The target is a glutathione S-transferase from Ferrimonas.

Target sequence: MILYTSDASPFARLVRILIQHLGLEVEERVVSPFEQDEELRQHNPLGKIPCLLTPLGALYDSALICRYLLAQVGTELDQEQQDWDRAQQAVLVDGLLDSAVALRMEQTREGEGTRSPFWSLRHQDTLHHGLMRLEGQPTALPSGNTLAAWRLLVLLEYLDFRHPKLAWRPLYPALERWWQSQRSPLTEATAPR

Starting binder sequence: MFLEKFVKVFHSFSSIEIKWELSKIYNEWLVLLDESDGDDEDIDEKIEEIMIKKLEKFVEENQ

Predicted complex (target, then binder):
């Protein structure tokens, strides 16, 4: 199997964590985040990473890839398909990741057009509302070596990586305590760069 | 300076609705810093002073 990825992509990171946890052998192909990759677009018309090439075809996005990989080895890690509250939480966390990536794209616009203060504020507002929701329900936070826990950890570490001024740690102490309990050598090995 | 004061104020209120209004002040600070791009320390210091005054006014209006 071949995974189209980058070191900075949080959605690709989630897939990489799962692959490493399952001990699967997958060749990684790094694509430039700012170039249209013809090989990638032949497999994924959305032109997005991650994209997983299997013998039966290409899979995208990260959620479908993770669902596929878990179906190959067992379902005990896939609480998000067995529990509606976990499924809703996954949608929330993925939506916050979408907003964090969109915010990064706004912040890097210089030659492609002007930055939009309106969209920057919208994405930041979404992030704070989502983080406040998660902070307010600390007993509902996921735990262990599970897809749900990795998804949330990937979000929080992406905020550290690309949005350090957002400073979620002092604002959301229950999430910070949760992060301390969930970090591992596996998550450290896949940290964004 | 602003961040440390904001964190203290944010945790001094228990109402989620007040915290949502506070987060708008924080988000404005982030946008202003991003627009300055850190090119001028004098501009960043003025941004901090403006935002501290906004925060203090918010506290007065909500106590």
């Amino acid at each position: 199997m071949i995974l189209y990825t980058s070191d900075a992509s949080p959605f690709a990171r989630l897939v990489r964590i799962l692959i490493q946890h399952l001990g699967l052998e997958v060749e990684e192909r790094v694509v430039s985040p700012f170039e249209q990759d013809e090989e990638l677009r032949q497999h994924n018309p959305l032109g997005k990473i991650p994209c997983l090439l299997t013998p039966l075809g290409a899979l995208y996005d990260s959620a479908l890839i993770c669902r596929y990989l878990l179906a190959q080895v067992g379902t005990e890690l896939d609480q998000e398909q067995q529990d509606w509250d976990r499924a809703q939480q996954a949608v929330l966390v993925d939506g916050l990741l979408d907003s964090a990536v969109a915010l990064r794209m706004e912040q890097t616009r210089e030659g492609e057009g002007t930055r939009s203060p309106f969209w920057s504020l919208r994405h930041q507002d979404t992030l704070h509302h989502g983080l406040m929701r998660l902070e307010g329900q600390p007993t509902a936070l996921p735990s262990g070596n599970t897809l749900a826990a990795w998804r949330l950890l990937v979000l929080l570490e992406y905020l550290d990586f690309r949005h350090p001024k957002l400073a979620w740690r002092p604002l959301y102490p229950a999430l910070e305590r949760w992060w301390q309990s969930q970090r591992s050598p596996l998550t450290e090995a896949t940290a964004p760069r | 300076m602003f961040l440390e004061k904001f964190v203290k104020v944010f945790h001094s209120f228990s109402s989620i609705e007040i915290k949502w209004e506070l987060s708008k002040i924080y988000n404005e600070w982030l946008v202003l810093l991003d627009e300055s791009d850190g090119d001028d320390e004098d501009i960043d210091e003025k941004i901090e002073e403006i935002m501290i005054k906004k925060l203090e006014k918010f506290v007065e209006e909500n106590q």

All structures and binding outcomes here are computed predictions, and none comes from an experiment.

## Mutant 1: K5L

Binder Lys5, in helix 1, has no lasting contact with the target. How does predicted binding shift, if at all, with K5L?

Result: It hardly shifts, so the starting binder remains the parent sequence. Leu5 does not engage the target either, which probably explains why. A new salt bridge from binder Asp37 to target Arg115 brings no evident benefit.

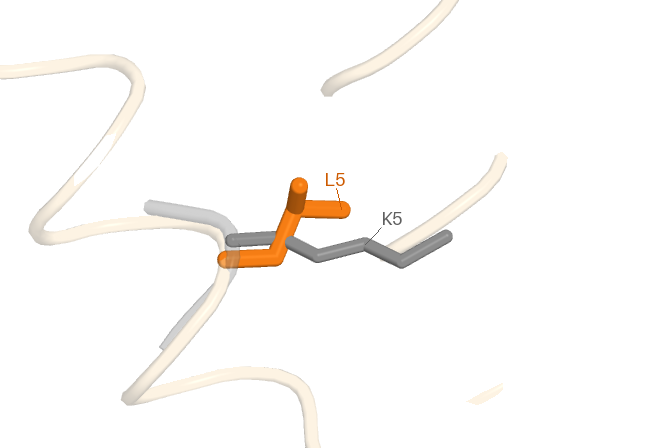
K5L, with the old side chain gray and the new one orange; target residues, blue in close-ups, are too distant to appear. In every panel, a dashed line is a polar contact in that particular model; some don't hold up in repeat predictions, and the text doesn't count them.

## Mutant 2: H11F+E35D

Binder His11, in helix 1, hydrogen-bonds to the backbone of target Pro170 and rests against Leu171 and Pro173. Binder Glu35, in helix 2, grazes target Pro117. H11F+E35D: keep or toss?

Result: Toss; predicted binding worsens. The mutant cannot be placed reliably on the target. A phenylalanine side chain cannot replace histidine's hydrogen bond, a plausible cause, though this pair alone cannot separate the mutations.

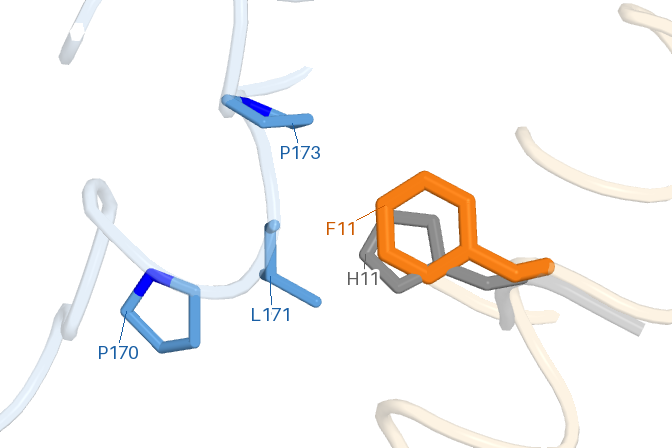
H11F beside target Pro170, Leu171 and Pro173.

## Mutant 3: V7W+W20L

Binder Val7, in helix 1, sits against target Pro170, while binder Trp20, in helix 2, covers target His129 and Met132. Does V7W+W20L reduce predicted affinity?

Result: Yes, sharply, and the binding geometry becomes uncertain. Tryptophan may crowd position 7, leucine may leave a gap at position 20, or both.

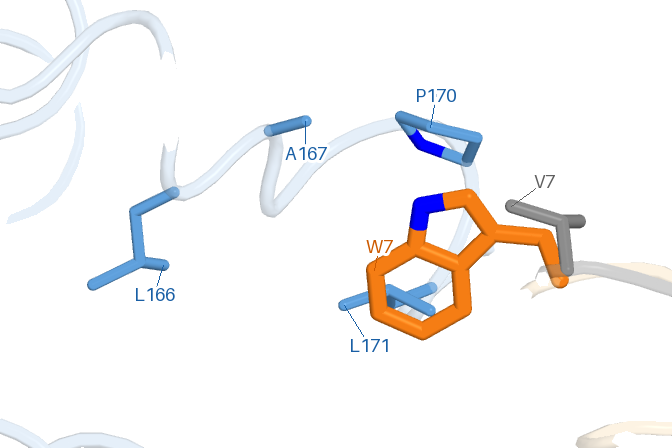
V7W, overlaid on the parent's pose, with target Leu166, Ala167, Pro170 and Leu171.

## Mutant 4: S23Y+W29L

In binder helix 2, Ser23 contacts target His128 and Trp29 just brushes target Lys165. What happens to predicted binding with S23Y+W29L?

Result: It stays about level, and the parent sequence stands. Binder Tyr23 keeps target His128, reaches Met132 and hydrogen-bonds to Tyr172, while binder Leu29 makes no stable contact. Losses may offset these gains: binder Phe10 leaves target Tyr172, and binder His11 leaves target Pro173.

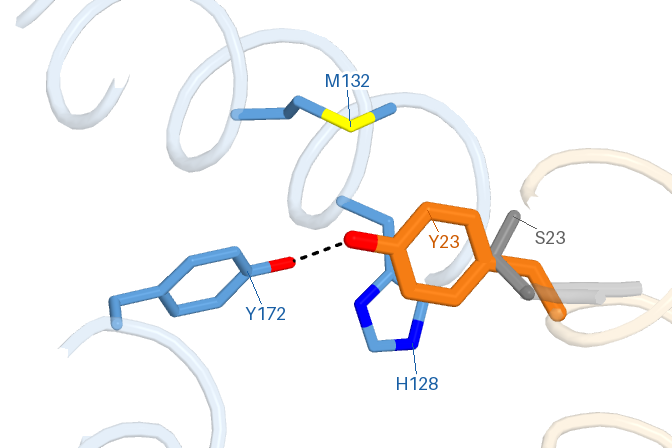
S23Y with target His128, Met132 and Tyr172.

## Mutant 5: F10L

Binder Phe10, in helix 1, nestles against target Met132, Leu171 and Tyr172. Is F10L one to keep or to toss?

Result: Either; predicted binding is about the same, and the parent sequence stays. Leu10 retains only target Leu171. Binder Lys19 picks up target Met132, and binder His11 moves its hydrogen bond to the backbone of target Leu171. A smaller hydrophobic residue seems adequate on this largely nonpolar patch.

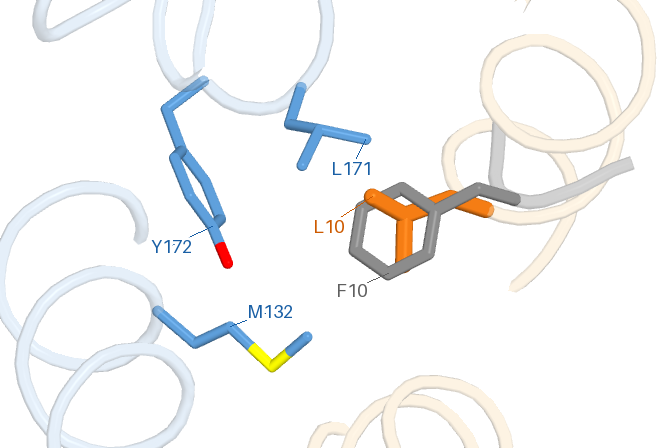
F10L with target Met132, Leu171 and Tyr172.

## Mutant 6: H11F

Binder His11, which bonds to the backbone of target Pro170 and touches Leu171 and Pro173, now changes alone. Does H11F lower predicted affinity?

Result: Yes, and no dependable bound arrangement emerges. H11F is therefore harmful without E35D. Since both side chains offer a ring, the missing hydrogen bond or the extra bulk is the likely cause.

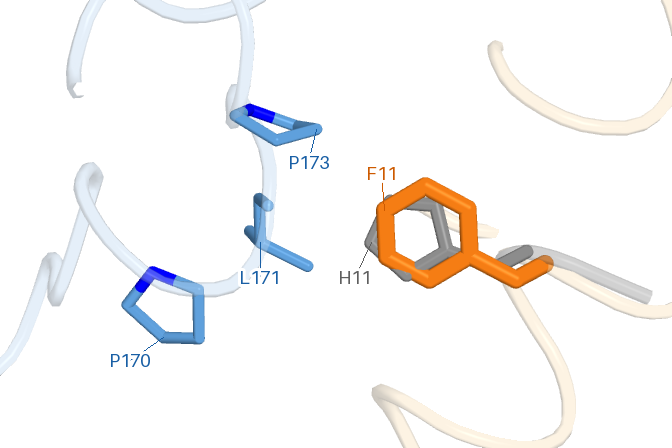
H11F near target Pro170, Leu171 and Pro173.

## Mutant 7: K19D+L30F

In binder helix 2, Lys19 skims target Met132, and Leu30 lies against target Gln124 and Lys165. Which way, if any, does K19D+L30F move predicted binding?

Result: Far downward, leaving the binder's placement unclear. The rigid ring may not fit where leucine does, and aspartate both reverses a charge and is a poor helix former. Either mutation could be responsible.

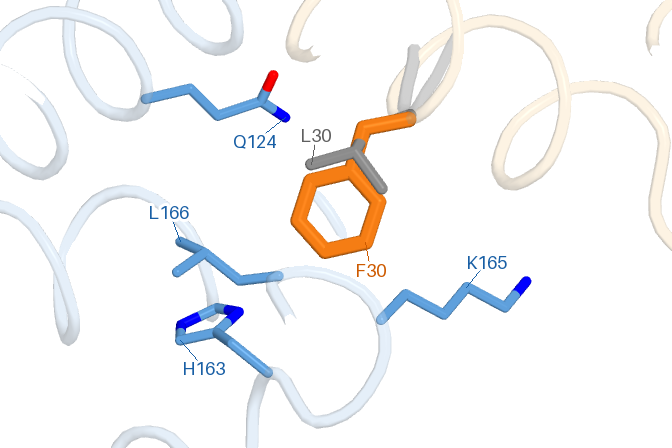
L30F, overlaid on the parent's pose, with target Gln124, His163, Lys165 and Leu166.

## Mutant 8: L30Q

Binder Leu30 presents a nonpolar side chain to target Gln124 and Lys165. L30Q: keep or toss?

Result: Toss; modelled binding weakens, with no trustworthy picture of the contacts. Although polar, both target residues have hydrocarbon stretches, which leucine probably covers better than glutamine does.

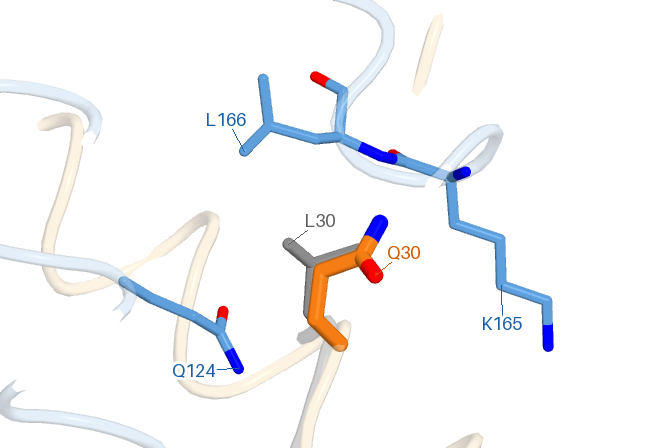
L30Q with target Gln124, Lys165 and Leu166.

## Mutant 9: N27K

Binder Asn27, midway along helix 2, touches target Gln124 and hydrogen-bonds to His128. Does N27K reduce the expected affinity?

Result: Yes, greatly, and the mutant finds no convincing position on the target. A long, charged lysine may be hard to accommodate where the two helices meet.

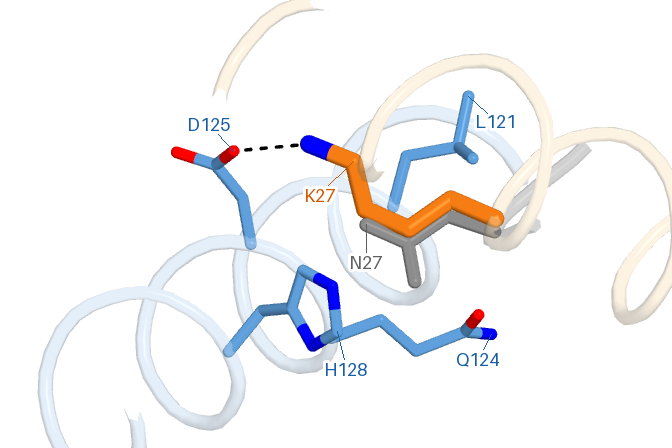
N27K with target Leu121, Gln124, Asp125 and His128.

## Mutant 10: E28F

Binder Glu28, in helix 2, makes only glancing contact with target Leu121. How does computed binding respond to E28F?

Result: It barely moves, and the mutation is not adopted. Phe28 also merely grazes target Leu121, so it probably buries too little surface to matter.

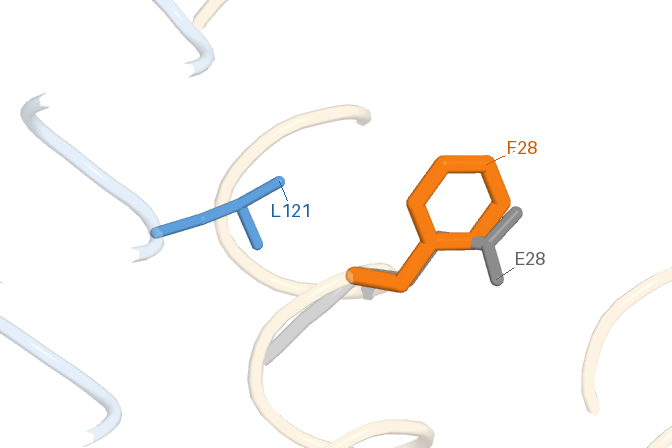
E28F beside target Leu121.

## Mutant 11: N27S

Binder Asn27 lies against target Gln124 and shares a hydrogen bond with His128. Should N27S be kept or tossed?

Result: Kept; predicted binding improves greatly, and this mutant becomes the parent sequence. Ser27 still touches target Gln124 but gives up the hydrogen bond. Binder Trp20 now hydrogen-bonds to target Asp125, and binder Lys19 meets target Met132. Binder Tyr26 loses its contacts with target His128 and Leu171 and its bond to the Leu166 backbone. A smaller residue may let the helices settle together better, consistent with the outcome for lysine.

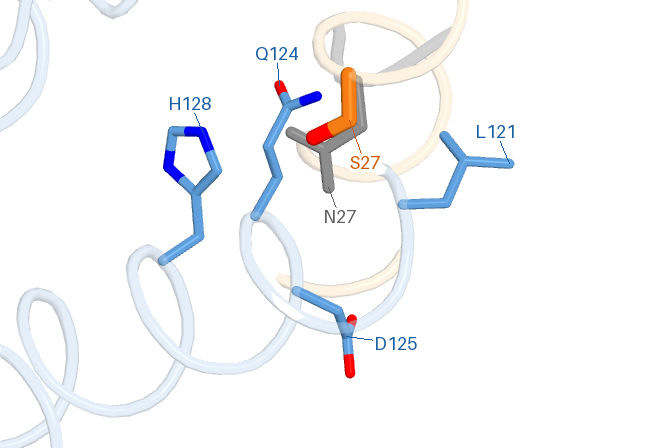
N27S with target Leu121, Gln124, Asp125 and His128.

## Mutant 12: K5L

In the parent sequence carrying N27S, binder Lys5 still has no regular partner on the target. Does K5L reduce predicted affinity here?

Result: No, it leaves it about as is, and the mutation is dropped. Leu5 again forms no lasting contact, suggesting that this position lies outside the interface.

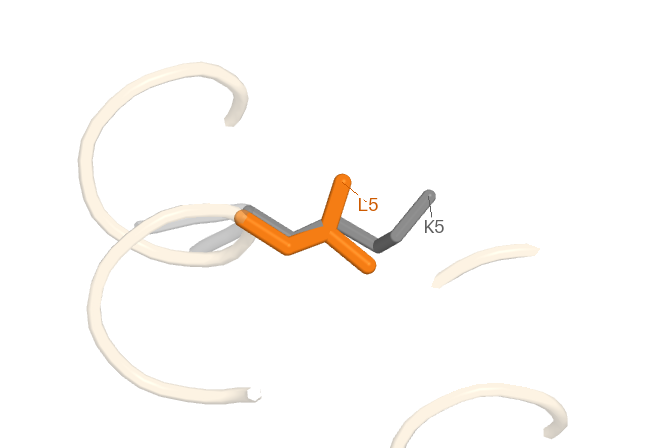
K5L, with no target residue near enough to draw.

## Mutant 13: H11N+Y26H

Binder His11 bonds to the backbone of target Pro170 and touches Leu171 and Pro173. Binder Tyr26, in helix 2, bonds to the backbone of target Lys165 and leans on Leu166. How does predicted binding shift, if at all, with H11N+Y26H?

Result: It shifts downward. Binder Asn11 keeps the hydrogen bond but loses the packing, while binder His26 keeps tyrosine's contacts and adds a bond to target His128. Among other changes, binder Trp20 loses its bond to target Asp125, and binder Asp34 trades its salt bridge with target Arg115 for a hydrogen bond to Gln107. The lost ring at position 11 is a plausible cause, though neither mutation is tested alone.

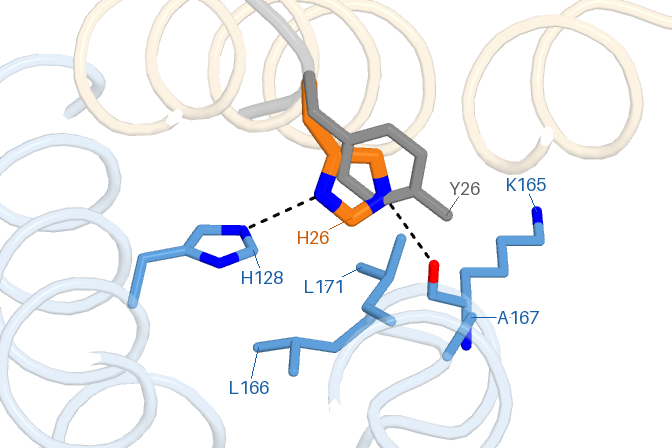
Y26H with target His128, Lys165, Leu166, Ala167 and Leu171.

## Mutant 14: S23A+K24H

In binder helix 2, Ser23 rests on target His128 and Lys24 scarcely reaches target Asp125. S23A+K24H: keep or toss?

Result: Either; predicted binding is essentially unaffected, and the parent sequence stands. Binder Ala23 keeps serine's contact, and binder His24 lies against target Leu121 and Asp125, hydrogen-bonding to the latter. Binder Trp20 loses its own bond to that aspartate, so the exchange may simply break even.

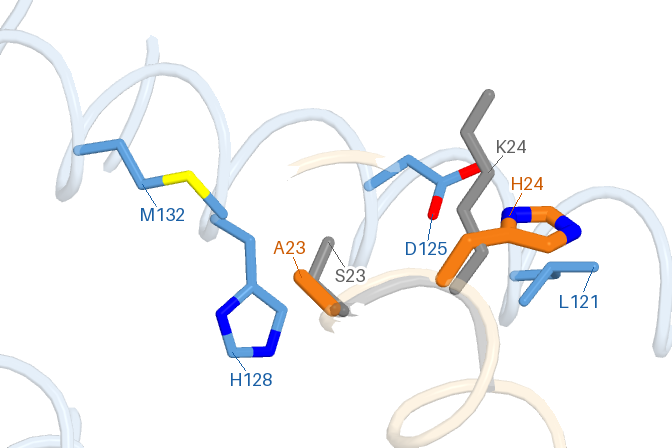
S23A+K24H with target Leu121, Asp125, His128 and Met132.

## Mutant 15: S23E+E35D

Binder Ser23 contacts target His128, and binder Glu35 lightly touches target Pro117. Does S23E+E35D lower modelled affinity?

Result: Yes, by a wide margin, although binder Glu23 adds contact with target Met132 and a hydrogen bond to Tyr172. Binder Asp35 stays peripheral. Binder Trp20 loses target Asp125, and binder Asp34 loses its salt bridge to target Arg115. Since mutants with tyrosine or alanine at position 23 are tolerated, a partly buried charge is the likely problem, though E35D may contribute.

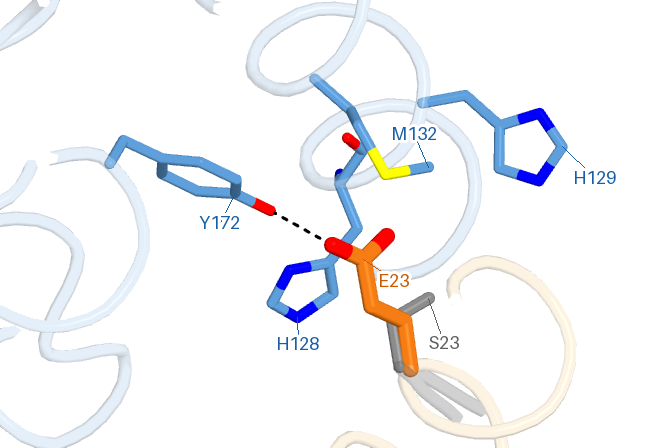
S23E with target His128, His129, Met132 and Tyr172.

## Mutant 16: K24H+Y26H

Binder Lys24 grazes target Asp125, while binder Tyr26 bonds to the backbone of target Lys165 and touches Leu166. Which way, if any, does K24H+Y26H move predicted binding?

Result: Upward, and this mutant becomes the parent sequence. Binder His24 contacts target Leu121 and hydrogen-bonds to Asp125. Binder His26 hydrogen-bonds to target His128 and fits against it, Leu166 and Leu171. Binder Ser27 gains a bond to target Asp125 as binder Trp20 lets go of it. Each histidine appeared earlier with another partner without improvement, so they may cooperate, or those partners may have masked a benefit.

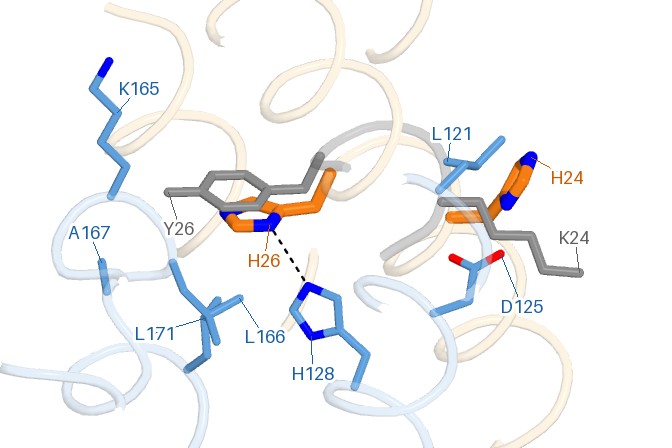
K24H+Y26H with target Leu121, Asp125, His128, Lys165, Leu166, Ala167 and Leu171.

## Mutant 17: F10S+D37G

Binder Phe10 covers target Met132, Leu171 and Tyr172, and binder Asp37, in a loop, forms a salt bridge with target Arg115. F10S+D37G: keep or toss?

Result: Toss; predicted binding worsens severely. Ser10 only brushes target Leu171, and Gly37 holds no stable contact. Lost hydrophobic cover, the missing salt bridge and a more flexible loop could each contribute.

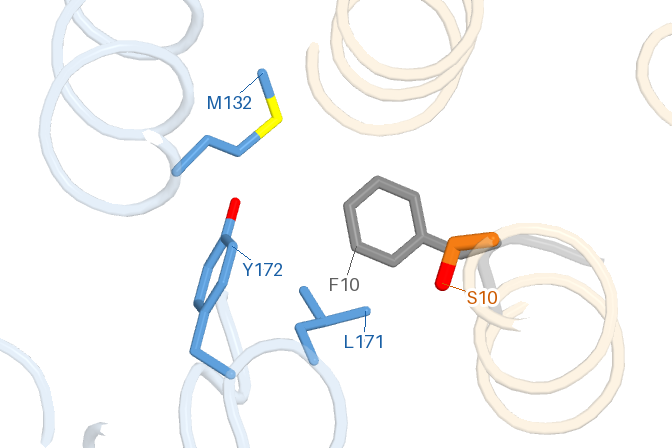
F10S with target Met132, Leu171 and Tyr172.

## What the target wants from a binder

The best design carries K24H+Y26H+N27S and is predicted to bind far better than the starting binder, with a confidently modelled interface.

Final binder sequence: MFLEKFVKVFHSFSSIEIKWELSHIHSEWLVLLDESDGDDEDIDEKIEEIMIKKLEKFVEENQ

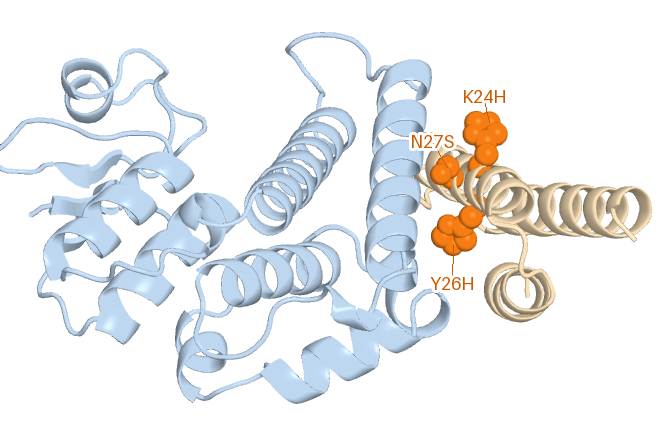
The final complex, with the target pale blue, the binder pale orange and the side chains that differ from the start as orange spheres.

The predictions favor a compact polar center on binder helix 2. A small serine at position 27 gives the clearest gain, and histidines at 24 and 26 together add to it, combining ring packing with hydrogen bonds to target Asp125 and His128.

Around that center, they favor hydrophobic cover: phenylalanine or leucine at binder position 10 against target Leu171, and leucine at 30 against target Gln124, Lys165 and Leu166. Binder His11 supplies both packing and a bond to the backbone of target Pro170. Binder Val7, Trp20 and Asp37, facing target Pro170, Met132 and Arg115 respectively, also seem worth preserving, though the evidence comes only from paired mutations.

The predictions disfavor lysine at binder position 27, glutamine at 30 and phenylalanine at 11, and less certainly glutamate at 23 and serine at 10. Hydrophobic replacements at the outlying binder positions 5 and 28 bring no predicted benefit.